User: The target is a DUF4351 domain-containing protein from Clostridium kluyveri: MYKKLYKESKYEKYVKEEILMQSSLYRKPYEKDIQQGRKEEKVETVLKFLTKRFGILPDEIRGKIEKLDMINLDIILDKVLEYKDLDDLKKFLH

The starting antibody Fv, numbered sequentially along its heavy (HC) and light (LC) chains, is: VH: EVQLVESGGGLVQPGGSLRLSCAASGFTLNTPNAHWVRQAPGKGLEWVASIYPQFGLTSYADSVKGRFTISADTSKNTAYLQMNSLRAEDTAVYYCARHGTEPETFGLQEYWGQGTLVTVSS VL: DIQMTQSPSSLSASVGDRVTITCRASQSVSFLVAWYQQKPGKAPKLLIYSADTLQSGVPSRFSGSRSGTDFTLTISSLQPEDFATYYCQQTRKSPYTFGQGTKVEIK

Expert: Every structure and outcome here is a model's prediction, not a lab measurement.

User: Are HC p.Tyr52Val and LC p.Thr91Glu expected to increase affinity?

Expert: No; a large decrease is expected. HC Tyr52 lies against target Ile56, Leu57 and Pro58 and hydrogen-bonds to the Ile56 backbone, while LC Thr91 also touches Ile56. The candidate cannot be placed reliably, so the cause is uncertain: removing a ring or putting a charge beside this hydrophobic loop could each hurt.

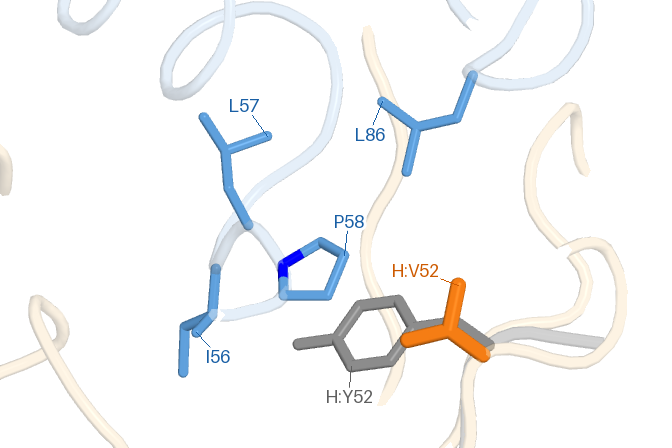
HC p.Tyr52Val is overlaid on the earlier pose, with the old side chain gray, the new orange, and target Ile56, Leu57, Pro58 and Leu86 blue. The close-ups each come from a single predicted structure, whose polar contacts are dashed; the text goes by what most predictions agree on, which may be fewer bonds.

User: True or false: HC p.Pro32Gly with LC p.Arg92Tyr strengthens binding.

Expert: True, predicted binding improves, and this becomes the working design. LC Arg92 forms a salt bridge with target Glu66 but sits near the like charge of target Arg62. Tyrosine hydrogen-bonds to both, possibly relieving repulsion. HC position 32 makes no stable contact either way, though it could still contribute.

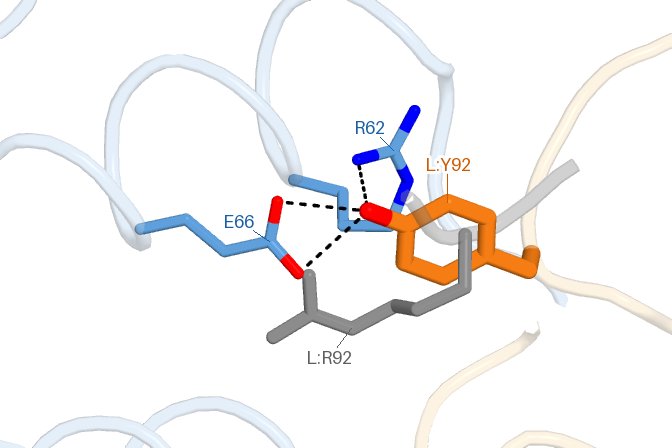
LC p.Arg92Tyr is shown with target Arg62 and Glu66.

User: Do HC p.Gln54Thr and HC p.Phe106Glu disrupt association?

Expert: No, modelled association is essentially unaffected, so neither is kept. HC Thr54 retains glutamine's contact with target Leu86 and adds packing against Asp87 and Lys90. HC position 106 only grazes target Lys52 in both models.

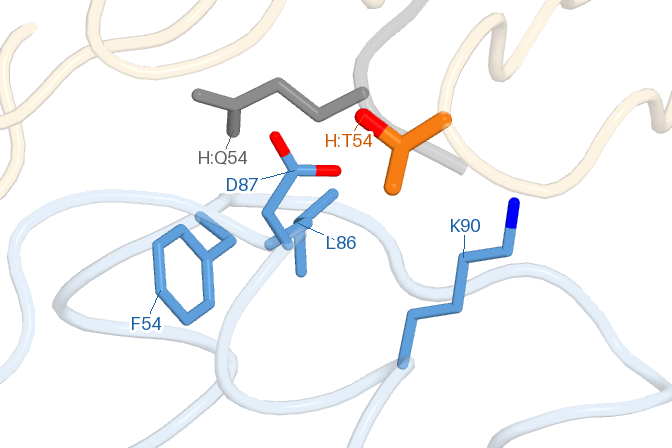
HC p.Gln54Thr appears with target Leu86, Asp87 and Lys90.

User: Would I regret ordering LC p.Ser50His with LC p.Tyr92Arg?

Expert: Not really; predicted binding is about unchanged, and the working design stays. LC Ser50 skims target Thr51, whereas histidine hydrogen-bonds to it and touches Lys48 and Lys52. LC Arg92 restores both its salt bridge and its nearness to target Arg62. Either histidine offsets a loss, or arginine costs little.

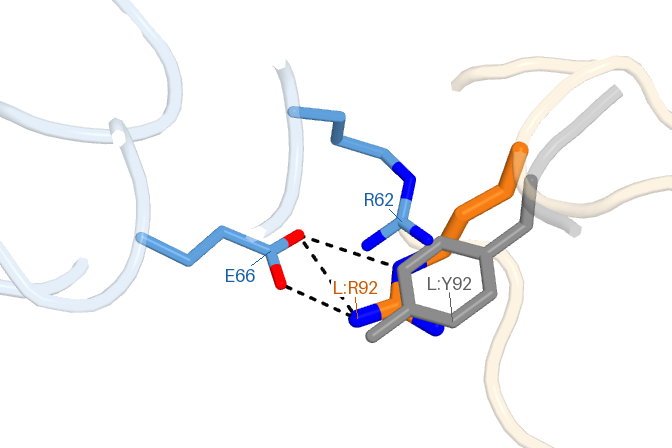
LC p.Tyr92Arg is drawn with target Arg62 and Glu66.

User: Do HC p.Asn33Arg and LC p.Ser94Thr weaken or strengthen binding?

Expert: They weaken it, by prediction. HC Asn33 hardly reaches target Phe54; arginine bonds to its backbone and touches Leu86. LC Thr94 keeps serine's hydrogen bonds to target Asp59. However, HC Thr31 loses target Phe54 and HC Tyr52 loses target Leu57, so the long arginine may displace its neighbours.

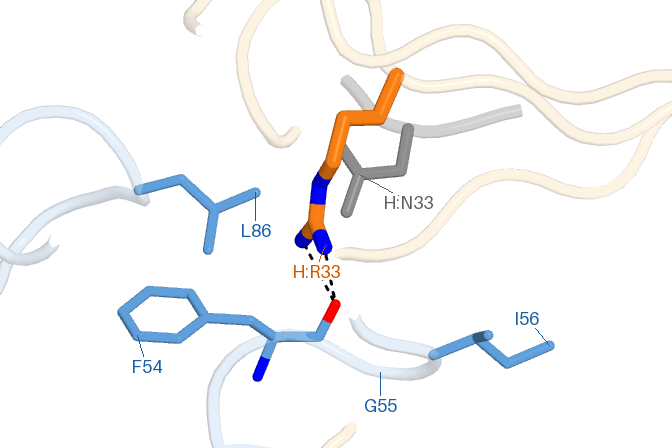
HC p.Asn33Arg is shown with target Phe54, Gly55, Ile56 and Leu86.

User: What is your best estimate for HC p.Gly100Asn with HC p.Pro103Phe?

Expert: Binding is preserved, by this prediction, and neither change is adopted. HC Phe103 reaches target Arg53 and Lys84, where proline has no stable contact, while HC Asn100 loses glycine's faint touch on target Lys52 and Arg53. The added packing brings no evident net benefit.

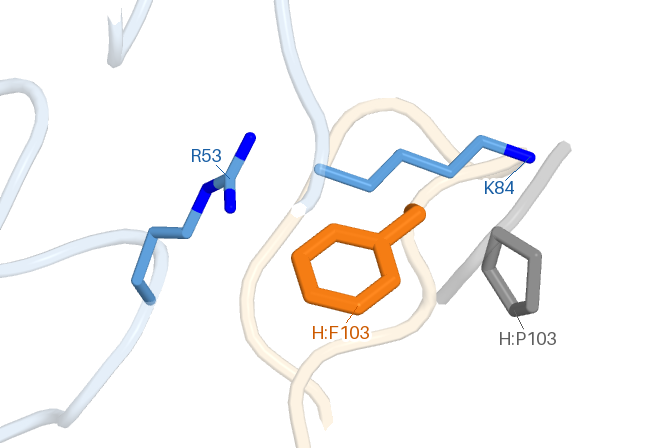
HC p.Pro103Phe appears by target Arg53 and Lys84, with the old binder overlaid.

User: Are HC p.Thr101Ser and LC p.Tyr96Leu expected to increase affinity?

Expert: Yes, an increase is expected, and both enter the working design. HC Ser101 trades packing on target Arg53 for a backbone-to-backbone hydrogen bond, and HC Asn30 now reaches target Arg53, Phe54 and Asp85. LC Leu96 stays against target Ile56 but gives up tyrosine's bonds to Leu57 and Asp59; HC Tyr52 also loses its hydrogen bond. Smaller side chains may let the loops settle better.

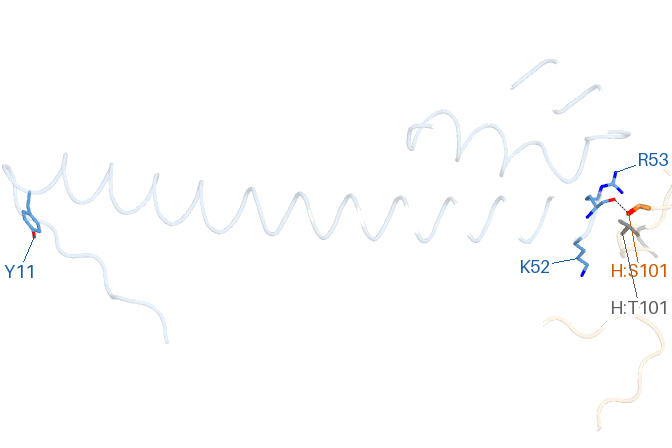
HC p.Thr101Ser is drawn with target Tyr11, Lys52 and Arg53.

User: True or false: HC p.Phe55Leu with LC p.Ser30Arg strengthens binding.

Expert: True, computed binding improves, and both are carried forward. LC Ser30 only brushes target Glu44, whereas arginine forms salt bridges with Glu40, Glu44 and Glu66. HC Leu55 keeps target Ile61, Leu86 and Lys90, exchanging Pro58 for Asp87, and HC Tyr52 regains its bond to target Ile56. Matching the acidic cluster is a plausible cause, though the changes are not separated.

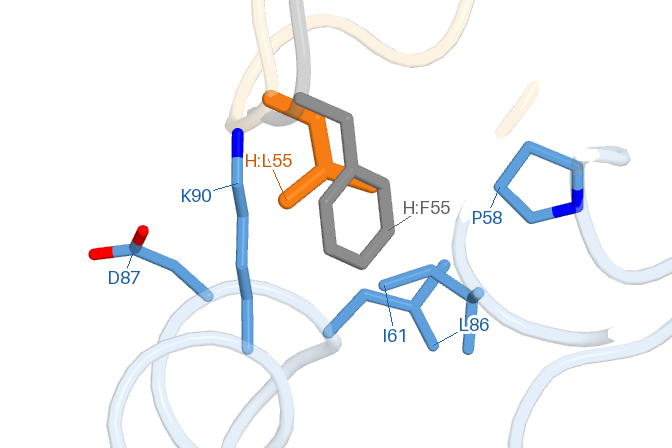
HC p.Phe55Leu is shown with target Pro58, Ile61, Leu86, Asp87 and Lys90.

User: Do HC p.Asn33Gly and HC p.His99Tyr disrupt association?

Expert: No, predicted association holds steady, and the working design stands. HC Gly33 loses the bond asparagine now makes to the target Phe54 backbone, while HC Tyr99 extends histidine's contact with target Gly55 to Ile56. These effects may cancel, or both may be small.

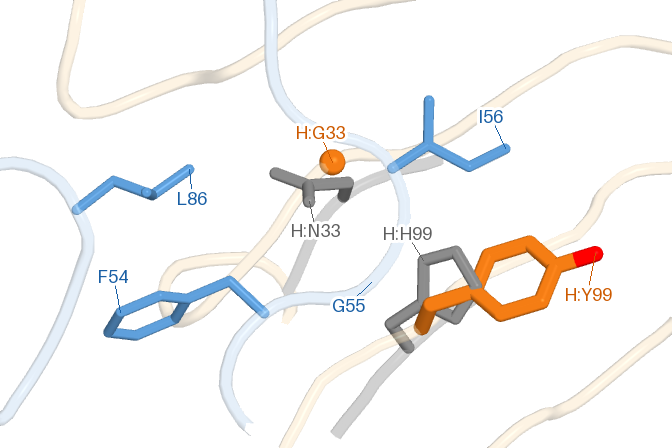
HC p.His99Tyr and HC p.Asn33Gly appear with target Phe54, Gly55 and Ile56.

User: Would I regret ordering LC p.Ser94Thr with LC p.Leu96Tyr?

Expert: Not really; modelled binding is much the same, so neither is kept. LC Thr94 adds contact with target Asp59, and LC Tyr96 recovers its bond to the target Leu57 backbone. This tolerance hints that HC Ser101 drives the earlier gain and HC Arg33 the earlier loss, though the backgrounds differ.

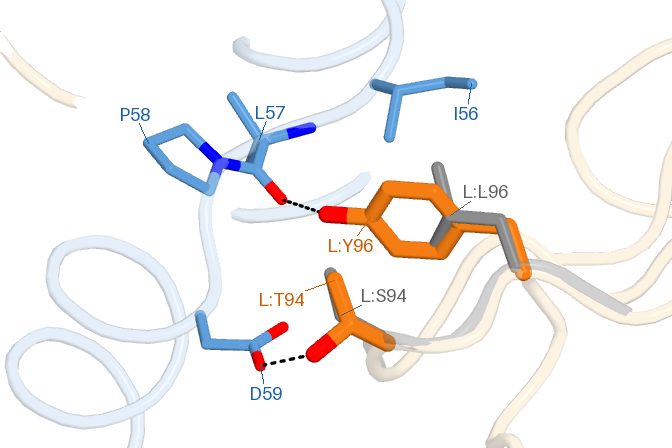
LC p.Leu96Tyr and LC p.Ser94Thr appear by target Ile56 through Asp59, with the old binder overlaid.

User: Do LC p.Thr53Val and LC p.Tyr92Thr weaken or strengthen binding?

Expert: They weaken it in the model. LC Thr92 still touches target Arg62 but loses tyrosine's side-chain hydrogen bonds to Arg62 and Glu66. That shorter reach is the likelier cause, since LC position 53 only grazes target Lys48 either way.

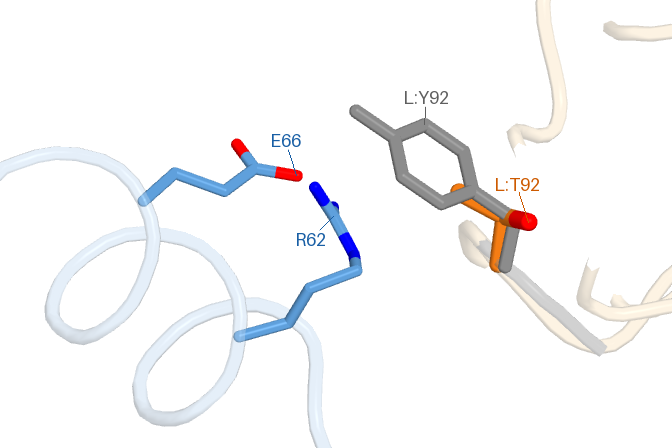
LC p.Tyr92Thr is drawn with target Arg62 and Glu66.

User: Could you estimate what HC p.Gly100Thr and LC p.Leu32Tyr do to binding?

Expert: They weaken it greatly, by this prediction. LC Tyr32 rests against target Leu47 and Arg62, which leucine only skims, and HC position 100 stays at the fringe of target Arg53. Meanwhile, LC Arg30 loses its salt bridge to target Glu44, and HC Leu55 and HC Leu57 lose some packing. Added bulk may shift the binder, but the contacts do not fully explain so large a drop.

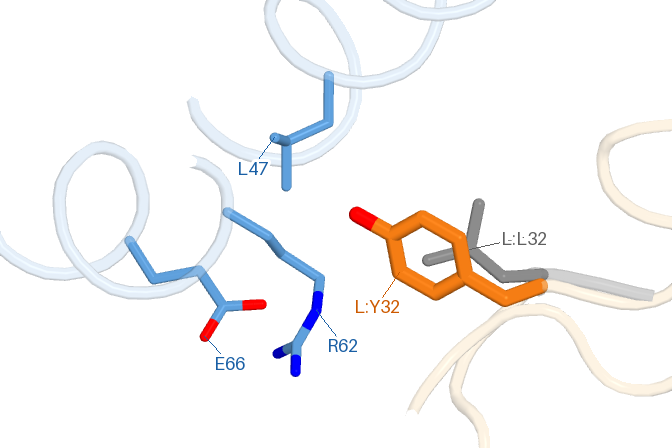
LC p.Leu32Tyr appears by target Leu47, Arg62 and Glu66, with the old binder overlaid.

User: Are HC p.Tyr52Leu and LC p.Ser94Arg expected to increase affinity?

Expert: No; a decrease is expected. HC Leu52 keeps target Leu86 but loses Ile56 and Pro58, and HC Leu55 comes away from target Ile61 and Leu86. LC Arg94 gains a salt bridge with target Asp59 and a bond to the Leu57 backbone, apparently without making up for that packing.

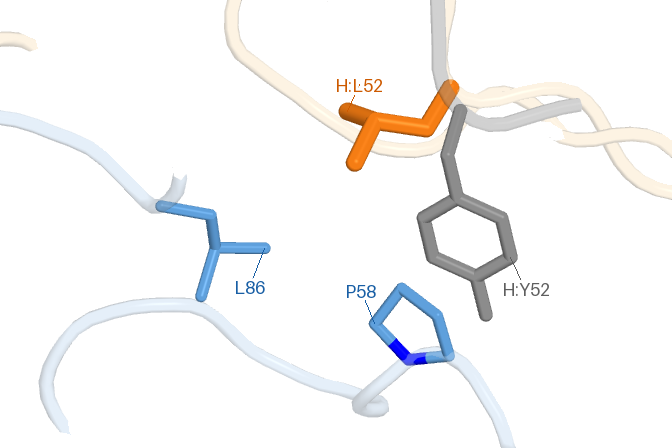
HC p.Tyr52Leu appears by target Pro58 and Leu86, with the old binder overlaid.

User: True or false: HC p.His99Tyr with LC p.Tyr92Trp strengthens binding.

Expert: False; predicted binding gets weaker. LC Trp92 covers target Leu47, Arg62 and Glu66 but lacks tyrosine's side-chain hydrogen bonds, and HC Leu108 loses its backbone bond with target Lys52. HC Tyr99 again touches target Gly55 and Ile56, as in an earlier neutral candidate, so suspicion falls on tryptophan.

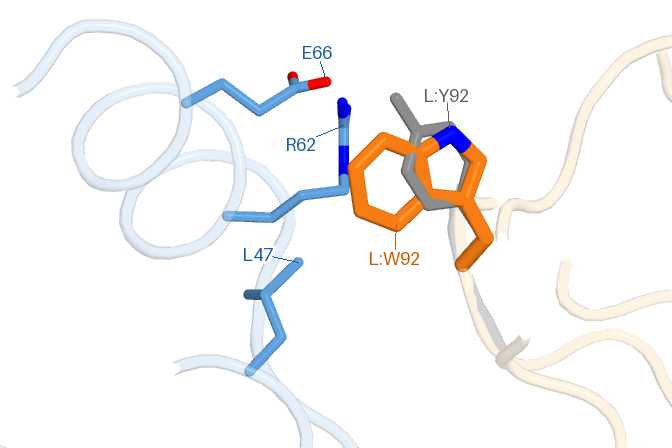
LC p.Tyr92Trp is shown with target Leu47, Arg62 and Glu66.

User: Do LC p.Arg30Phe and LC p.Tyr49Phe disrupt association?

Expert: Yes, modelled association weakens. LC Phe30 exchanges the salt bridges to target Glu40, Glu44 and Glu66 for hydrophobic contact with Val43 and Leu47. LC Phe49 keeps target Lys52 and adds Thr51, so the missing charge seems the better explanation.

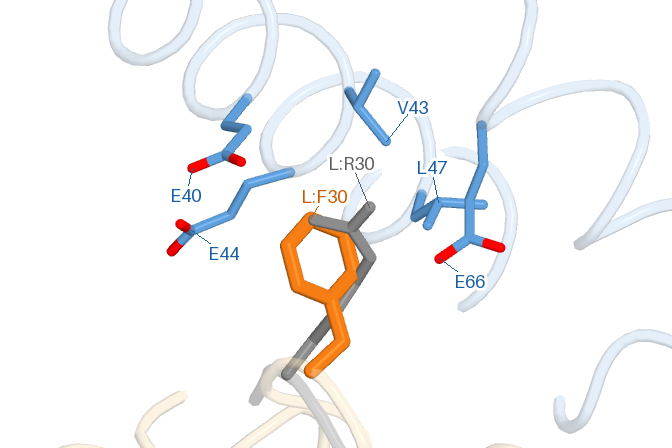
LC p.Arg30Phe is drawn with target Glu40, Val43, Glu44, Leu47 and Glu66.

User: Would I regret ordering HC p.Phe106Arg with LC p.Tyr49Asn?

Expert: Not really; computed binding is about level, and the working design stays. HC Phe106 now lies against target Phe49, Lys52, Arg53 and Leu81; arginine keeps only Arg53, a like charge. LC Asn49 leaves target Lys52 to bond with the Thr51 backbone. The contacts do not clearly explain why this is tolerated.

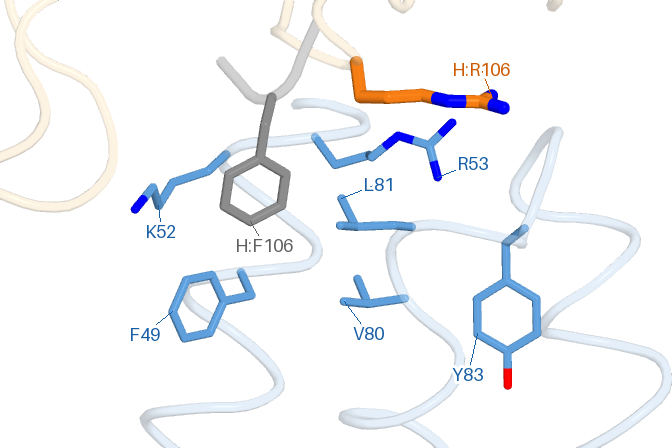
HC p.Phe106Arg is shown with target Phe49, Lys52, Arg53 and Leu81.

User: Do HC p.His35Tyr and LC p.Gln89Met weaken or strengthen binding?

Expert: Neither; predicted binding is steady, and both are set aside. HC Tyr35 meets target Ile56 as histidine does, and LC Met89, like glutamine, scarcely reaches it.

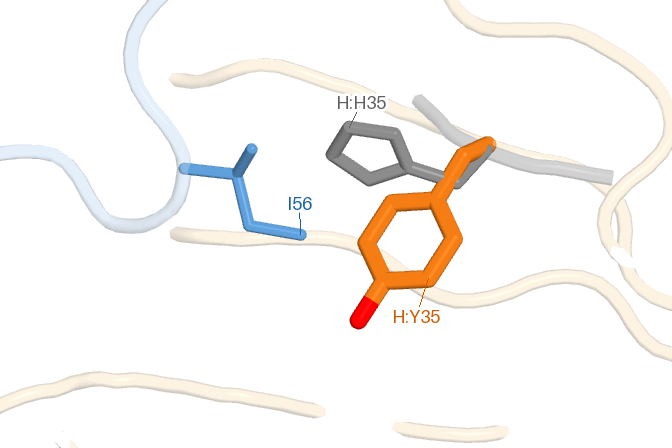
HC p.His35Tyr appears with target Ile56.

User: What is your best estimate for HC p.Tyr52Leu with HC p.Leu57Lys?

Expert: Binding is predicted to weaken greatly. HC Leu52 again loses both the packing and the hydrogen bond at target Ile56. HC Lys57 trades packing on target Pro58 and Glu60 for a Glu60 salt bridge, but approaches the positive target Lys90. Repulsion may compound the loss of tyrosine.

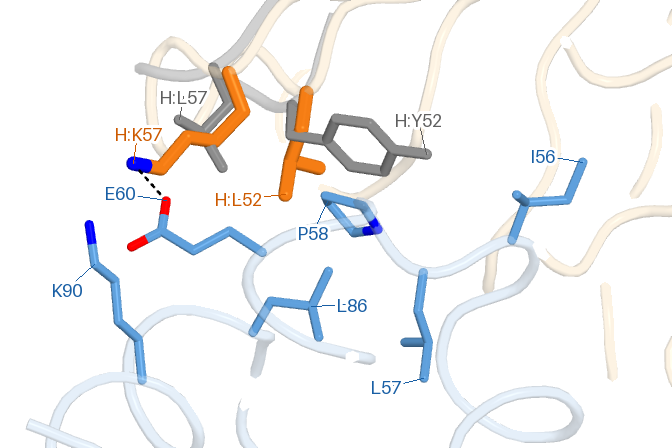
HC p.Tyr52Leu and HC p.Leu57Lys are drawn with target Ile56, Pro58, Glu60, Leu86 and Lys90.

User: Which design comes out best overall?

Expert: The working design carrying HC p.Pro32Gly, p.Phe55Leu and p.Thr101Ser with LC p.Ser30Arg, p.Arg92Tyr and p.Tyr96Leu, which is predicted to bind far better than the start: VH: EVQLVESGGGLVQPGGSLRLSCAASGFTLNTGNAHWVRQAPGKGLEWVASIYPQLGLTSYADSVKGRFTISADTSKNTAYLQMNSLRAEDTAVYYCARHGSEPETFGLQEYWGQGTLVTVSS VL: DIQMTQSPSSLSASVGDRVTITCRASQSVRFLVAWYQQKPGKAPKLLIYSADTLQSGVPSRFSGSRSGTDFTLTISSLQPEDFATYYCQQTYKSPLTFGQGTKVEIK

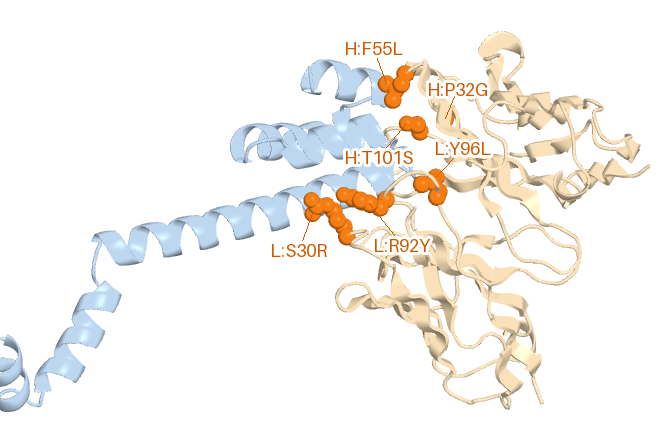
The whole complex shows the target in pale blue, the binder in pale orange and the changed side chains as orange spheres.

User: What does this target want from a binder?

Expert: The changes come in pairs, so single-position preferences are inferences. The predictions favor hydrophobic cover over target Ile56, Pro58, Ile61 and Leu86, with HC Tyr52 at its centre and HC Leu55 and HC Leu57 alongside. They also favor a positive side chain at LC 30, facing target Glu40, Glu44 and Glu66. LC 92 seems to need a polar bond to Glu66, which tyrosine supplies without putting a charge beside target Arg62. Small serine appears to suit HC 101, while HC 35, HC 106 and LC 96 tolerate the alternatives tried.

The predictions argue against replacing HC Tyr52, removing the charge at LC 30, or using threonine or tryptophan at LC 92. More tentatively, they disfavor glutamate at LC 91, lysine at HC 57, and extra bulk at LC 32 or HC 33, where new contacts come with the loss of existing ones.